Binding the strand edge of a bacterial acylphosphatase

The surface covered by the binder is an exposed β-strand of a bacterial acylphosphatase, together with the neighbouring loop and helix. The binder is a 91-residue miniprotein. All effects described here, like the structures behind them, are computed predictions about the interface, not measurements.

Target sequence: MSRIMARVSGIVQGVGFRYFVIRKATAYGLRGYVRNCFDGDVEVEAEGDKLMLEQLIEDLGRGPICAKVKNVETEWFDDEKGYRTFTLET

Starting binder: MKMRIFYIDKEYKGLKYQVAISFFKENGKPLMRVAVYGYNKDGTQTKIYKSEPRDASKYYNKVEKDENLPYKIVSKEVEEVIKKDSKKELQ

Target residues are always labelled as such, and all others belong to the binder. At the start, the binder's first strand runs antiparallel to the target strand, with M1, M3, I5 and Y7 hydrogen-bonding backbone to backbone with target W76, T74, V72 and K70. R4 and E67 form salt bridges with target E73 and K70, respectively. Each mutant is made from the best design so far and compared with it.

1. For binding to the target, M3K with F6Y is predicted to be beneficial. Both edits lie in the first strand. K3 keeps the backbone bond to target T74, while Y6 rests against target N71, which F6 only grazed. I5 loses its hydrogen bond to target N71. The closer ring contact may help, but neither edit is tested alone. Both carry forward.

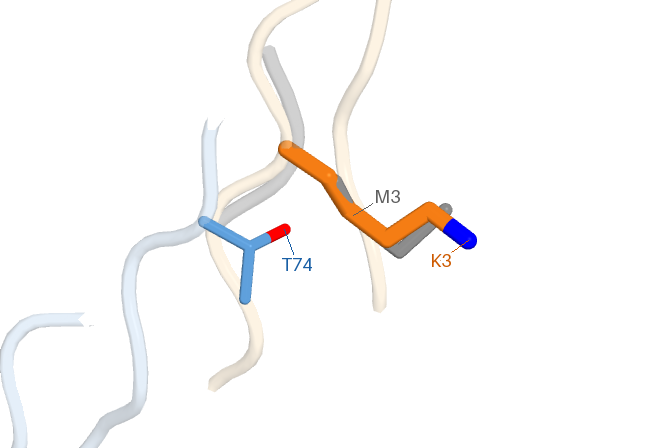
M3K beside target T74, with the old side chain gray, the new one orange and target residues blue. Throughout, dashed lines are the polar contacts of just the one model drawn; the discussion ignores those that don't recur across predictions.

2. Following K2H and Y7G, the target is expected to be bound far worse than by the best design so far. Previously K2 lay against target E75, and Y7 nestled among target G61, V69, K70, N71 and V72. The mutant cannot be placed reliably. Glycine removes the whole ring, a likely cause, though K2H may contribute.

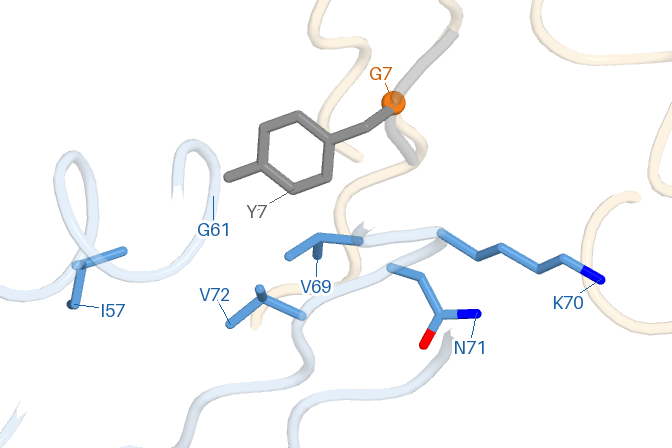
Y7G laid onto the earlier design's pose, near target G61, V69, K70 and V72.

3. What Y7W produces, in the prediction, is weaker binding. Tryptophan leaves the tyrosine's site, leaning on target R62 and hydrogen-bonding to the backbone of target V69. The strand pairing slips, so that M1 meets target T74 and K3 meets target V72. The larger ring seems not to fit the original arrangement.

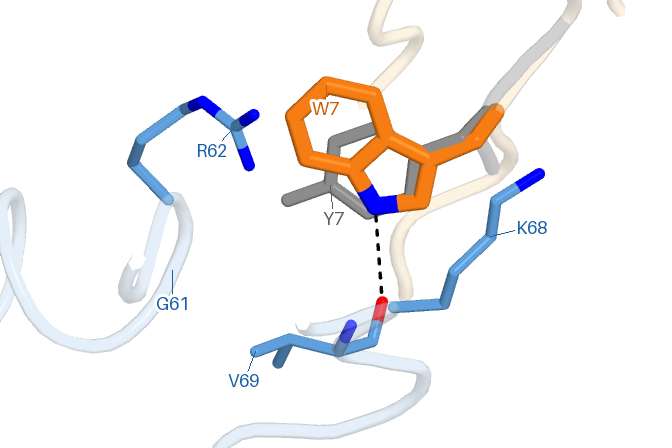
Y7W near target G61, R62, K68 and V69, with the old binder laid onto the new pose.

4. The model suggests that K2E, R4I, Y6W and Y7H leave affinity far lower than before. No dependable pose emerges. These first-strand edits remove the arginine paired with target E73, put an acid where K2 touched target E75, and replace both tyrosines. Charge and shape may both suffer, but their effects cannot be separated.

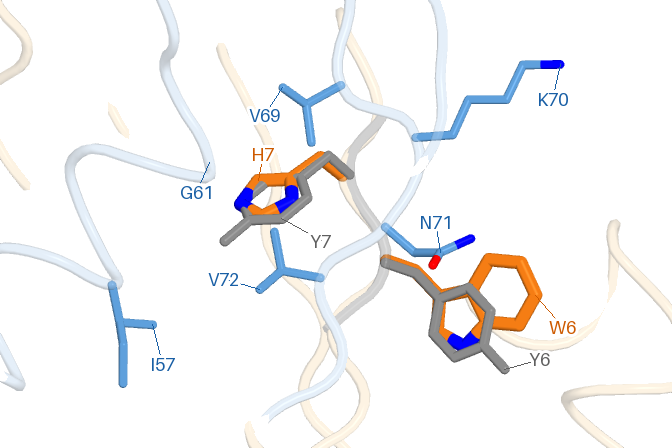
Y7H and Y6W laid onto the earlier design's pose, near target G61, K70, N71 and V72.

5. For predicted binding, R4Y with Y7F is very harmful. The binder's position becomes uncertain. Tyrosine cannot replace the R4 salt bridge to target E73, and phenylalanine keeps the ring at position 7 but lacks its hydroxyl. Either loss could matter, so this does not prove that the hydroxyl is essential.

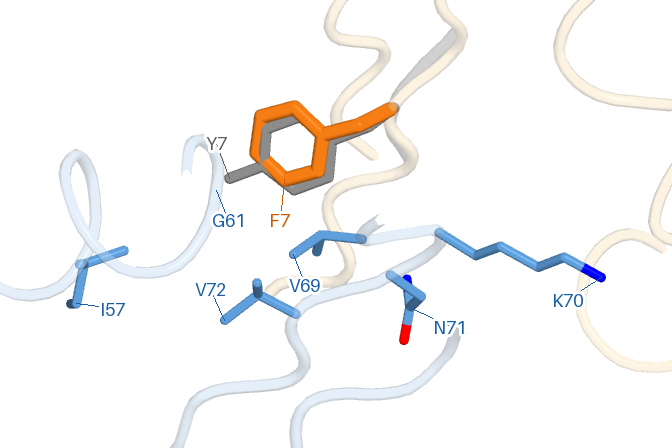
Y7F among target I57, G61, V69, K70, N71 and V72.

6. Following K3E, Y6F, E79D and E89W, the target is predicted to be bound less well. E3 keeps the backbone bond to target T74, but F6 draws back from target N71, and I5 regains its hydrogen bond there. This reverses the contact changes of the first mutant. Positions 79 and 89, in the second helix, make no lasting target contact, though indirect effects are possible.

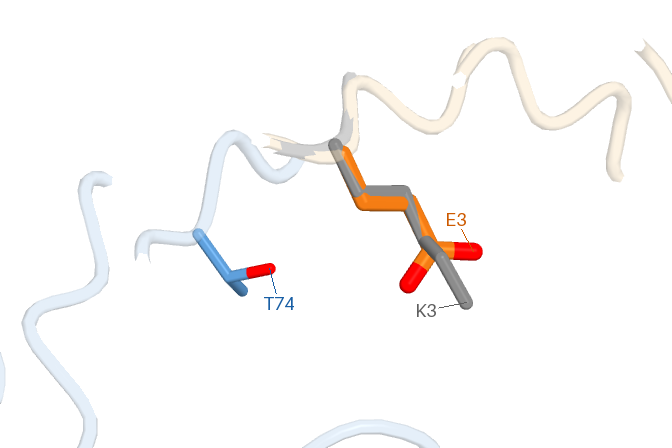
K3E beside target T74.

7. What I5T produces is tighter predicted binding. This first-strand position keeps its backbone bond to target V72, and neighbouring R4 now settles against target E73. Threonine is β-branched like isoleucine and suits a strand, but it is smaller and more polar, which may let the strands sit together more comfortably. T5 carries forward.

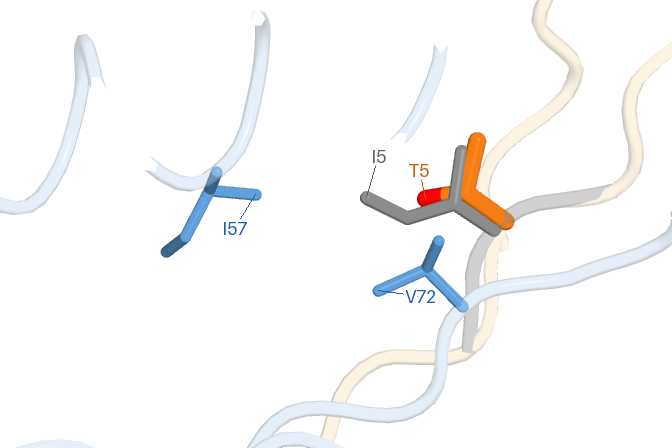
I5T near target I57 and V72.

8. The model suggests that M1R leaves affinity about where it was. At the tip of the first strand, either residue bonds to the backbone of target W76, an interaction that needs no particular side chain. R4 loses its close fit against target E73 at little apparent cost. The edit is not kept.

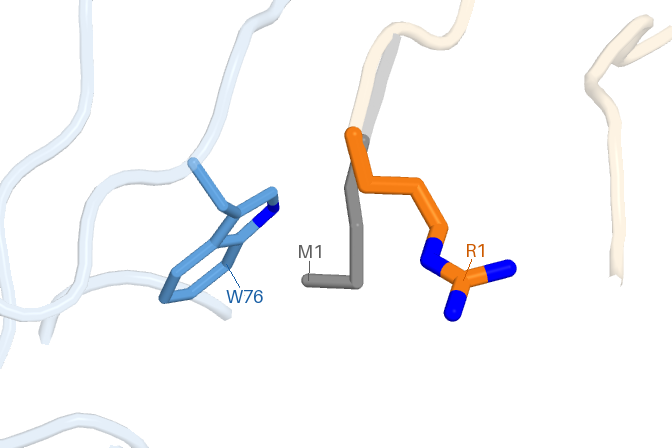
M1R beside target W76.

9. For binding to the target, Q18E is computed to be severely harmful. From the second strand, Q18 hydrogen-bonds to the backbone of target G61, whereas the mutant has no trustworthy placement. Glutamine's amide can donate a hydrogen bond to a carbonyl oxygen. Glutamate has nearly the same shape but cannot donate, and its charge is probably unwelcome here.

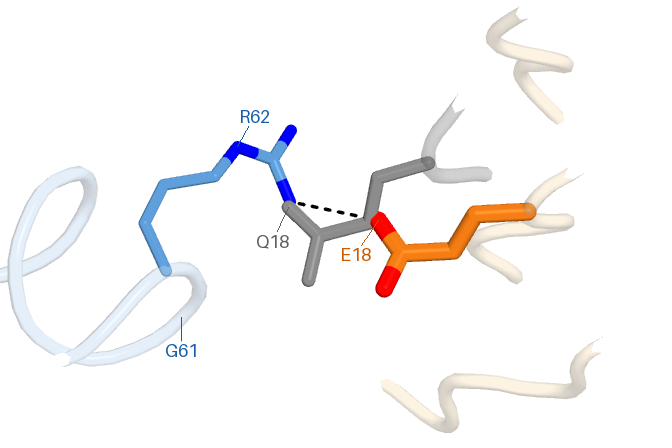
Q18E near target G61 and R62.

10. Following Q45R, the target is expected to be bound about as well as by the best design so far. In the fourth strand, arginine keeps glutamine's contact with target R62 and adds a hydrogen bond to the backbone of target E58. Y39 and G43 also engage target R62. Extra contacts need not bring a net gain, and the edit is set aside.

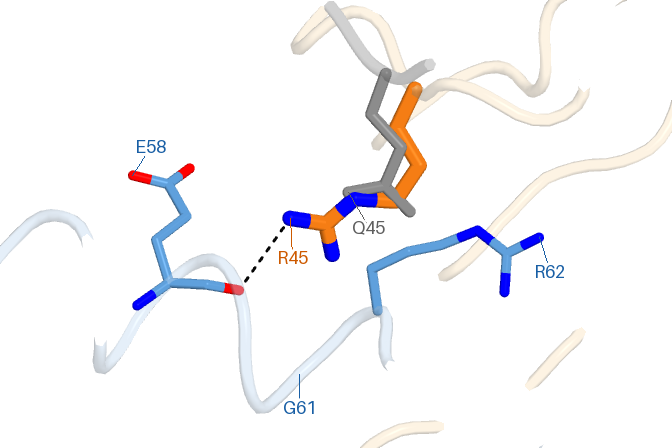
Q45R near target E58, G61 and R62.

11. What Y6L and E67D produce together is weaker modelled binding. Y6 by now only brushes target K70 and N71, as does L6, and the loop residue D67 preserves the salt bridge to target K70. Elsewhere, Y7 loses contact with target N71, while E64 moves away from the like charge of target E73. These mixed changes do not clearly explain the decline.

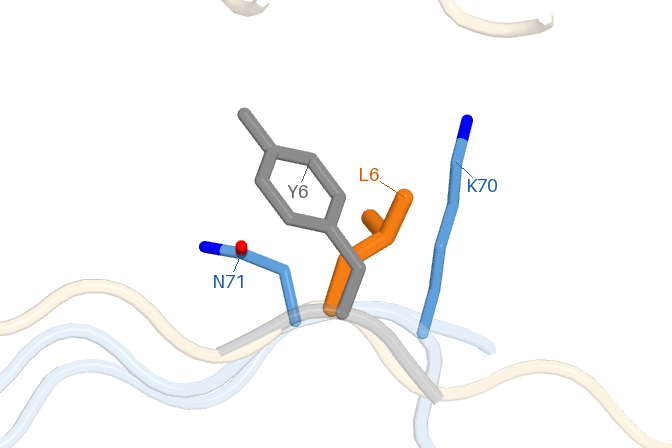
Y6L beside target K70 and N71.

12. The model suggests that Y37K leaves affinity essentially unchanged. On the third strand, a tyrosine that hardly reaches target E58 becomes a lysine that forms a salt bridge with it. The cost of drawing both charges away from water may cancel their attraction. Y37 stays.

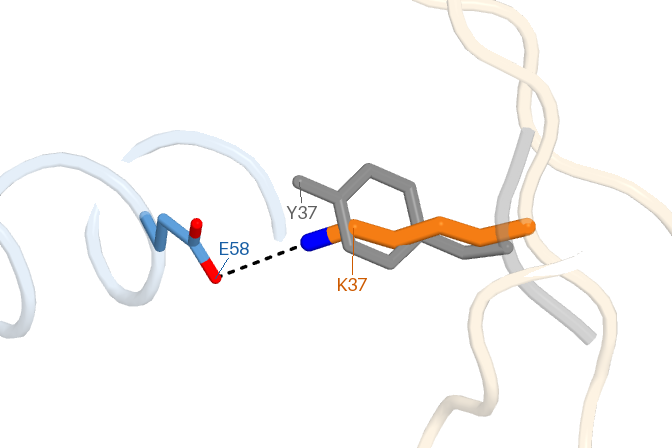
Y37K beside target E58.

13. For predicted binding, the combination of M1R, Q45R and Y71D is beneficial. R1 retains the backbone pairing with target W76. R45 again reaches the backbone of target E58, Y39 and G43 engage target R62, and Y7 loses contact with target N71. Position 71, in the second helix, has no stable target contact before or after. Neither arginine helped alone, so the gain may reflect their combination or an indirect effect of D71. All three carry forward.

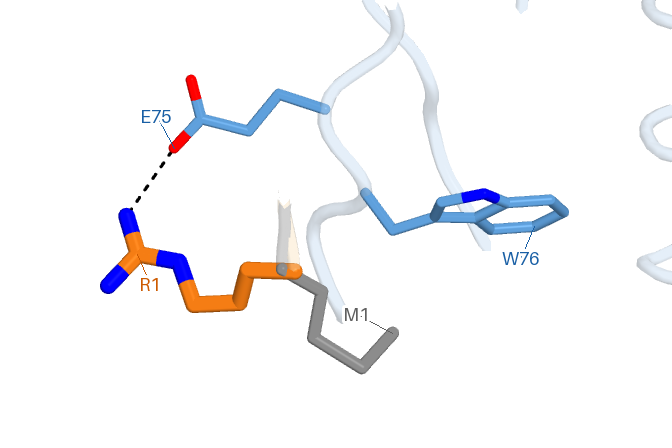
M1R near target E75 and W76.

14. Following R1M, K3M and R45F, the target is predicted to be bound worse than by the best design so far. Both methionines preserve the strand pairing. F45 still lies against target R62, but its ring cannot hydrogen-bond to target E58. Y39 and G43 let go of target R62, and Y7 loosens against target K70. New contacts, from Y6 to target N71 and D9 to target K68, apparently fail to compensate.

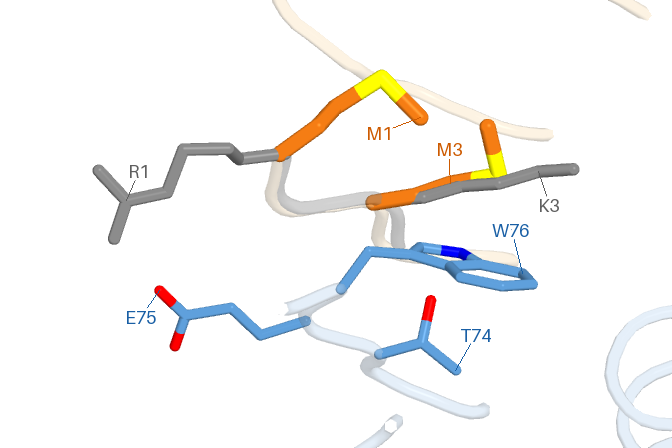
R1M and K3M along target T74, E75 and W76.

15. What R1M, T5I and K47L produce is weaker computed binding. The backbone bonds at positions 1 and 5 survive, but leucine removes the fourth-strand salt bridge from K47 to target E58. That loss and the reversal of the helpful I5T edit are both plausible causes. They seem to outweigh gains by Y7 at target N71 and by D9 at target K68.

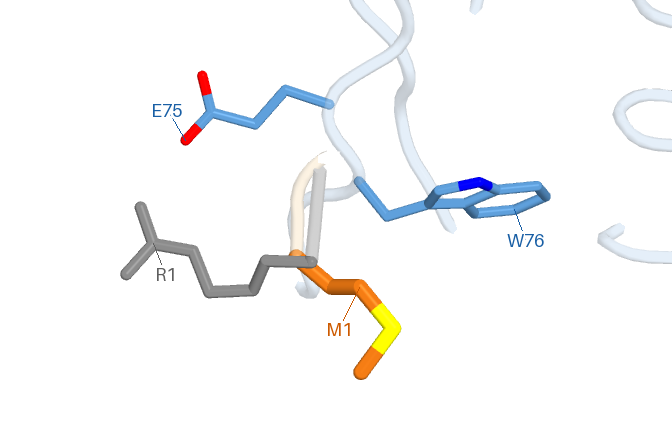
R1M near target E75 and W76.

16. The model suggests that Y6L, D9N and Y37V leave affinity much lower. In the best design so far, Y37 hydrogen-bonds to target E58, a contact that valine loses. Y39 and G43 also disengage from target R62. On the first strand, L6 fits against target N71, N9 gives up a glancing contact with target K68, and Y7 loosens against target K70. A weakened hold on the target helix may explain much of the drop.

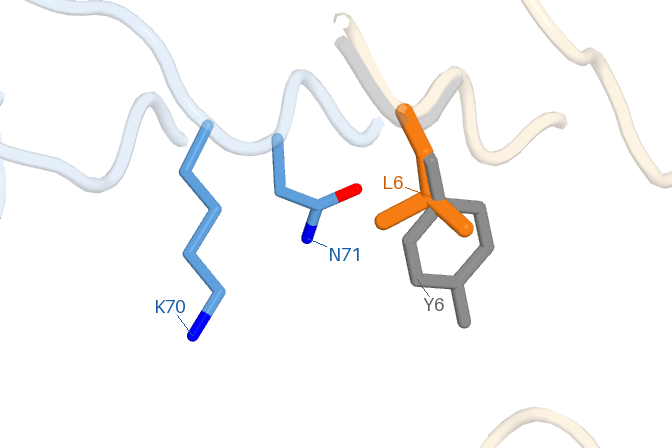
Y6L beside target K70 and N71.

17. For binding to the target, F23Y with N61D is predicted to be harmful. Position 23 is in the second strand and position 61 in the first helix. Neither touches the target consistently, before or after, so the contacts offer no explanation.

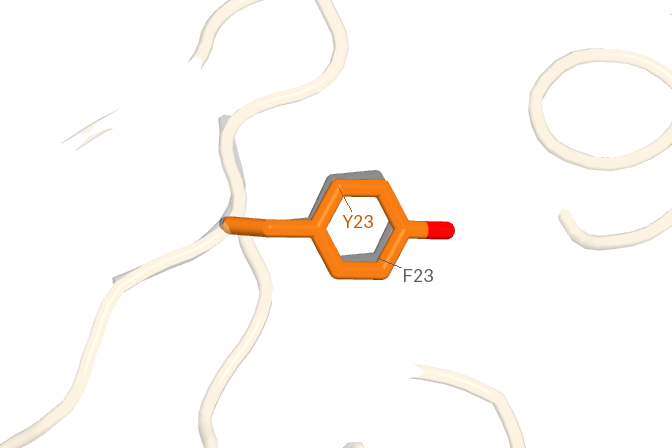
F23Y, with no target residue close enough to be drawn.

18. Following R4S, T44S, N61D and S75A, the target is expected to be bound better than by the best design so far. S4 trades the salt bridge with target E73 for a hydrogen bond to target N71, which the T5 backbone and Y6 now also engage. E67 loses its salt bridge to target K70. The other edits, in the fourth strand and the helices, make no persistent target contact. A small polar residue may let the strand close in around target N71, though R4S is not tested alone. All four carry forward.

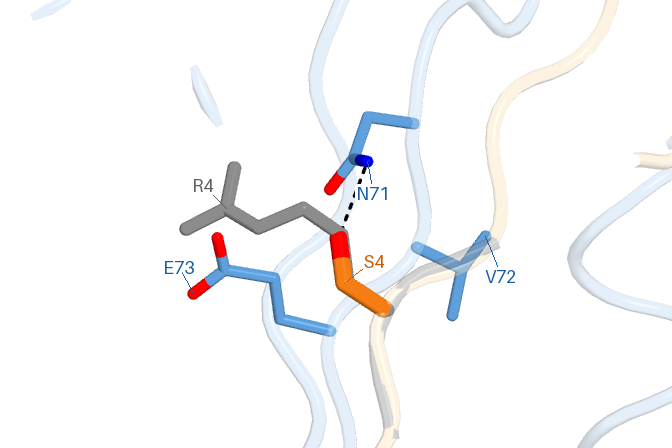
R4S near target N71, V72 and E73.

19. What T5I and R45S produce is far weaker predicted binding. Previously the T5 backbone bonded to target N71 and V72, while R45 lay against target R62 and held target E58 by both a hydrogen bond and a salt bridge. The mutant finds no reliable pose. Serine is probably too short to replace arginine, and isoleucine undoes an earlier gain, so both parts of the interface may suffer.

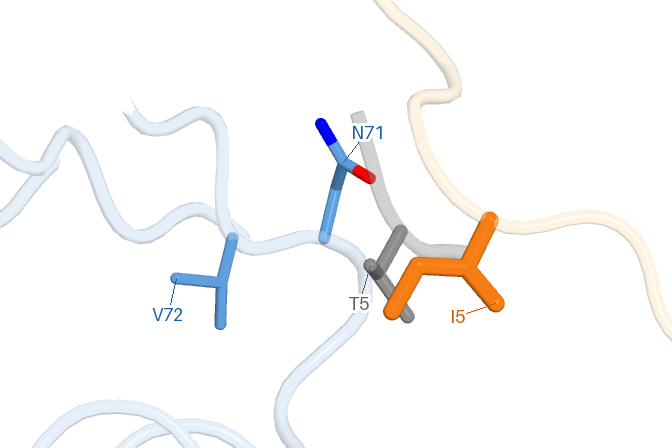
T5I near target N71 and V72.

The best design overall is mutant 18, which carries M1R, M3K, R4S, I5T, F6Y, T44S, Q45R, N61D, Y71D and S75A. Its interface is modelled with confidence, and its predicted binding is far better than that of the starting design.

Final binder: RKKSTYYIDKEYKGLKYQVAISFFKENGKPLMRVAVYGYNKDGSRTKIYKSEPRDASKYYDKVEKDENLPDKIVAKEVEEVIKKDSKKELQ

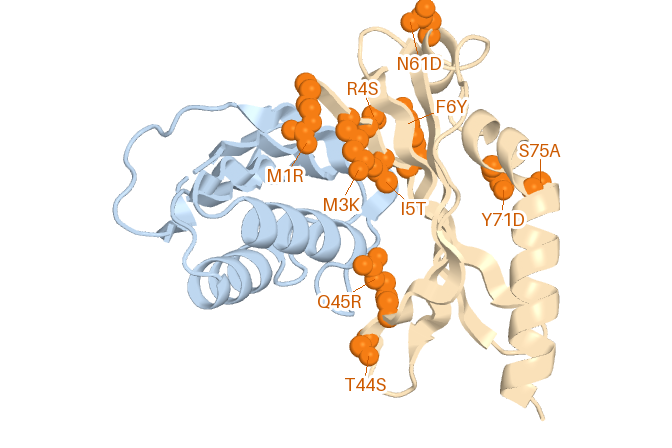
The whole final complex, with the target pale blue, the binder pale orange and side chains that differ from the start as orange spheres.

The predictions favor a binder that pairs with the target's exposed strand and also grips the adjacent helix. Positions 1, 3, 5 and 7 supply the backbone pairing. Position 1 accepts methionine or arginine, whereas position 5 does better with small, polar threonine than with isoleucine. Position 7 favors tyrosine against target G61, V69, K70 and V72. Every mutant replacing it fares worse, although only tryptophan is tested alone. S4 and Y6 appear to suit target N71, on the evidence of combined edits.

At the helix, the predictions favor a neutral hydrogen-bond donor at position 18, facing target G61. Y37, R45 and K47 offer donors and positive charge to target E58, while Y39, G43 and R45 gather around target R62.

The changes to avoid are a bulkier or missing ring at position 7, an acid at position 18 and, less certainly, short or nonpolar side chains around target E58. A salt bridge alone is a poor guide, since adding one at position 37 brings no predicted gain and the best design does without those to target E73 and K70.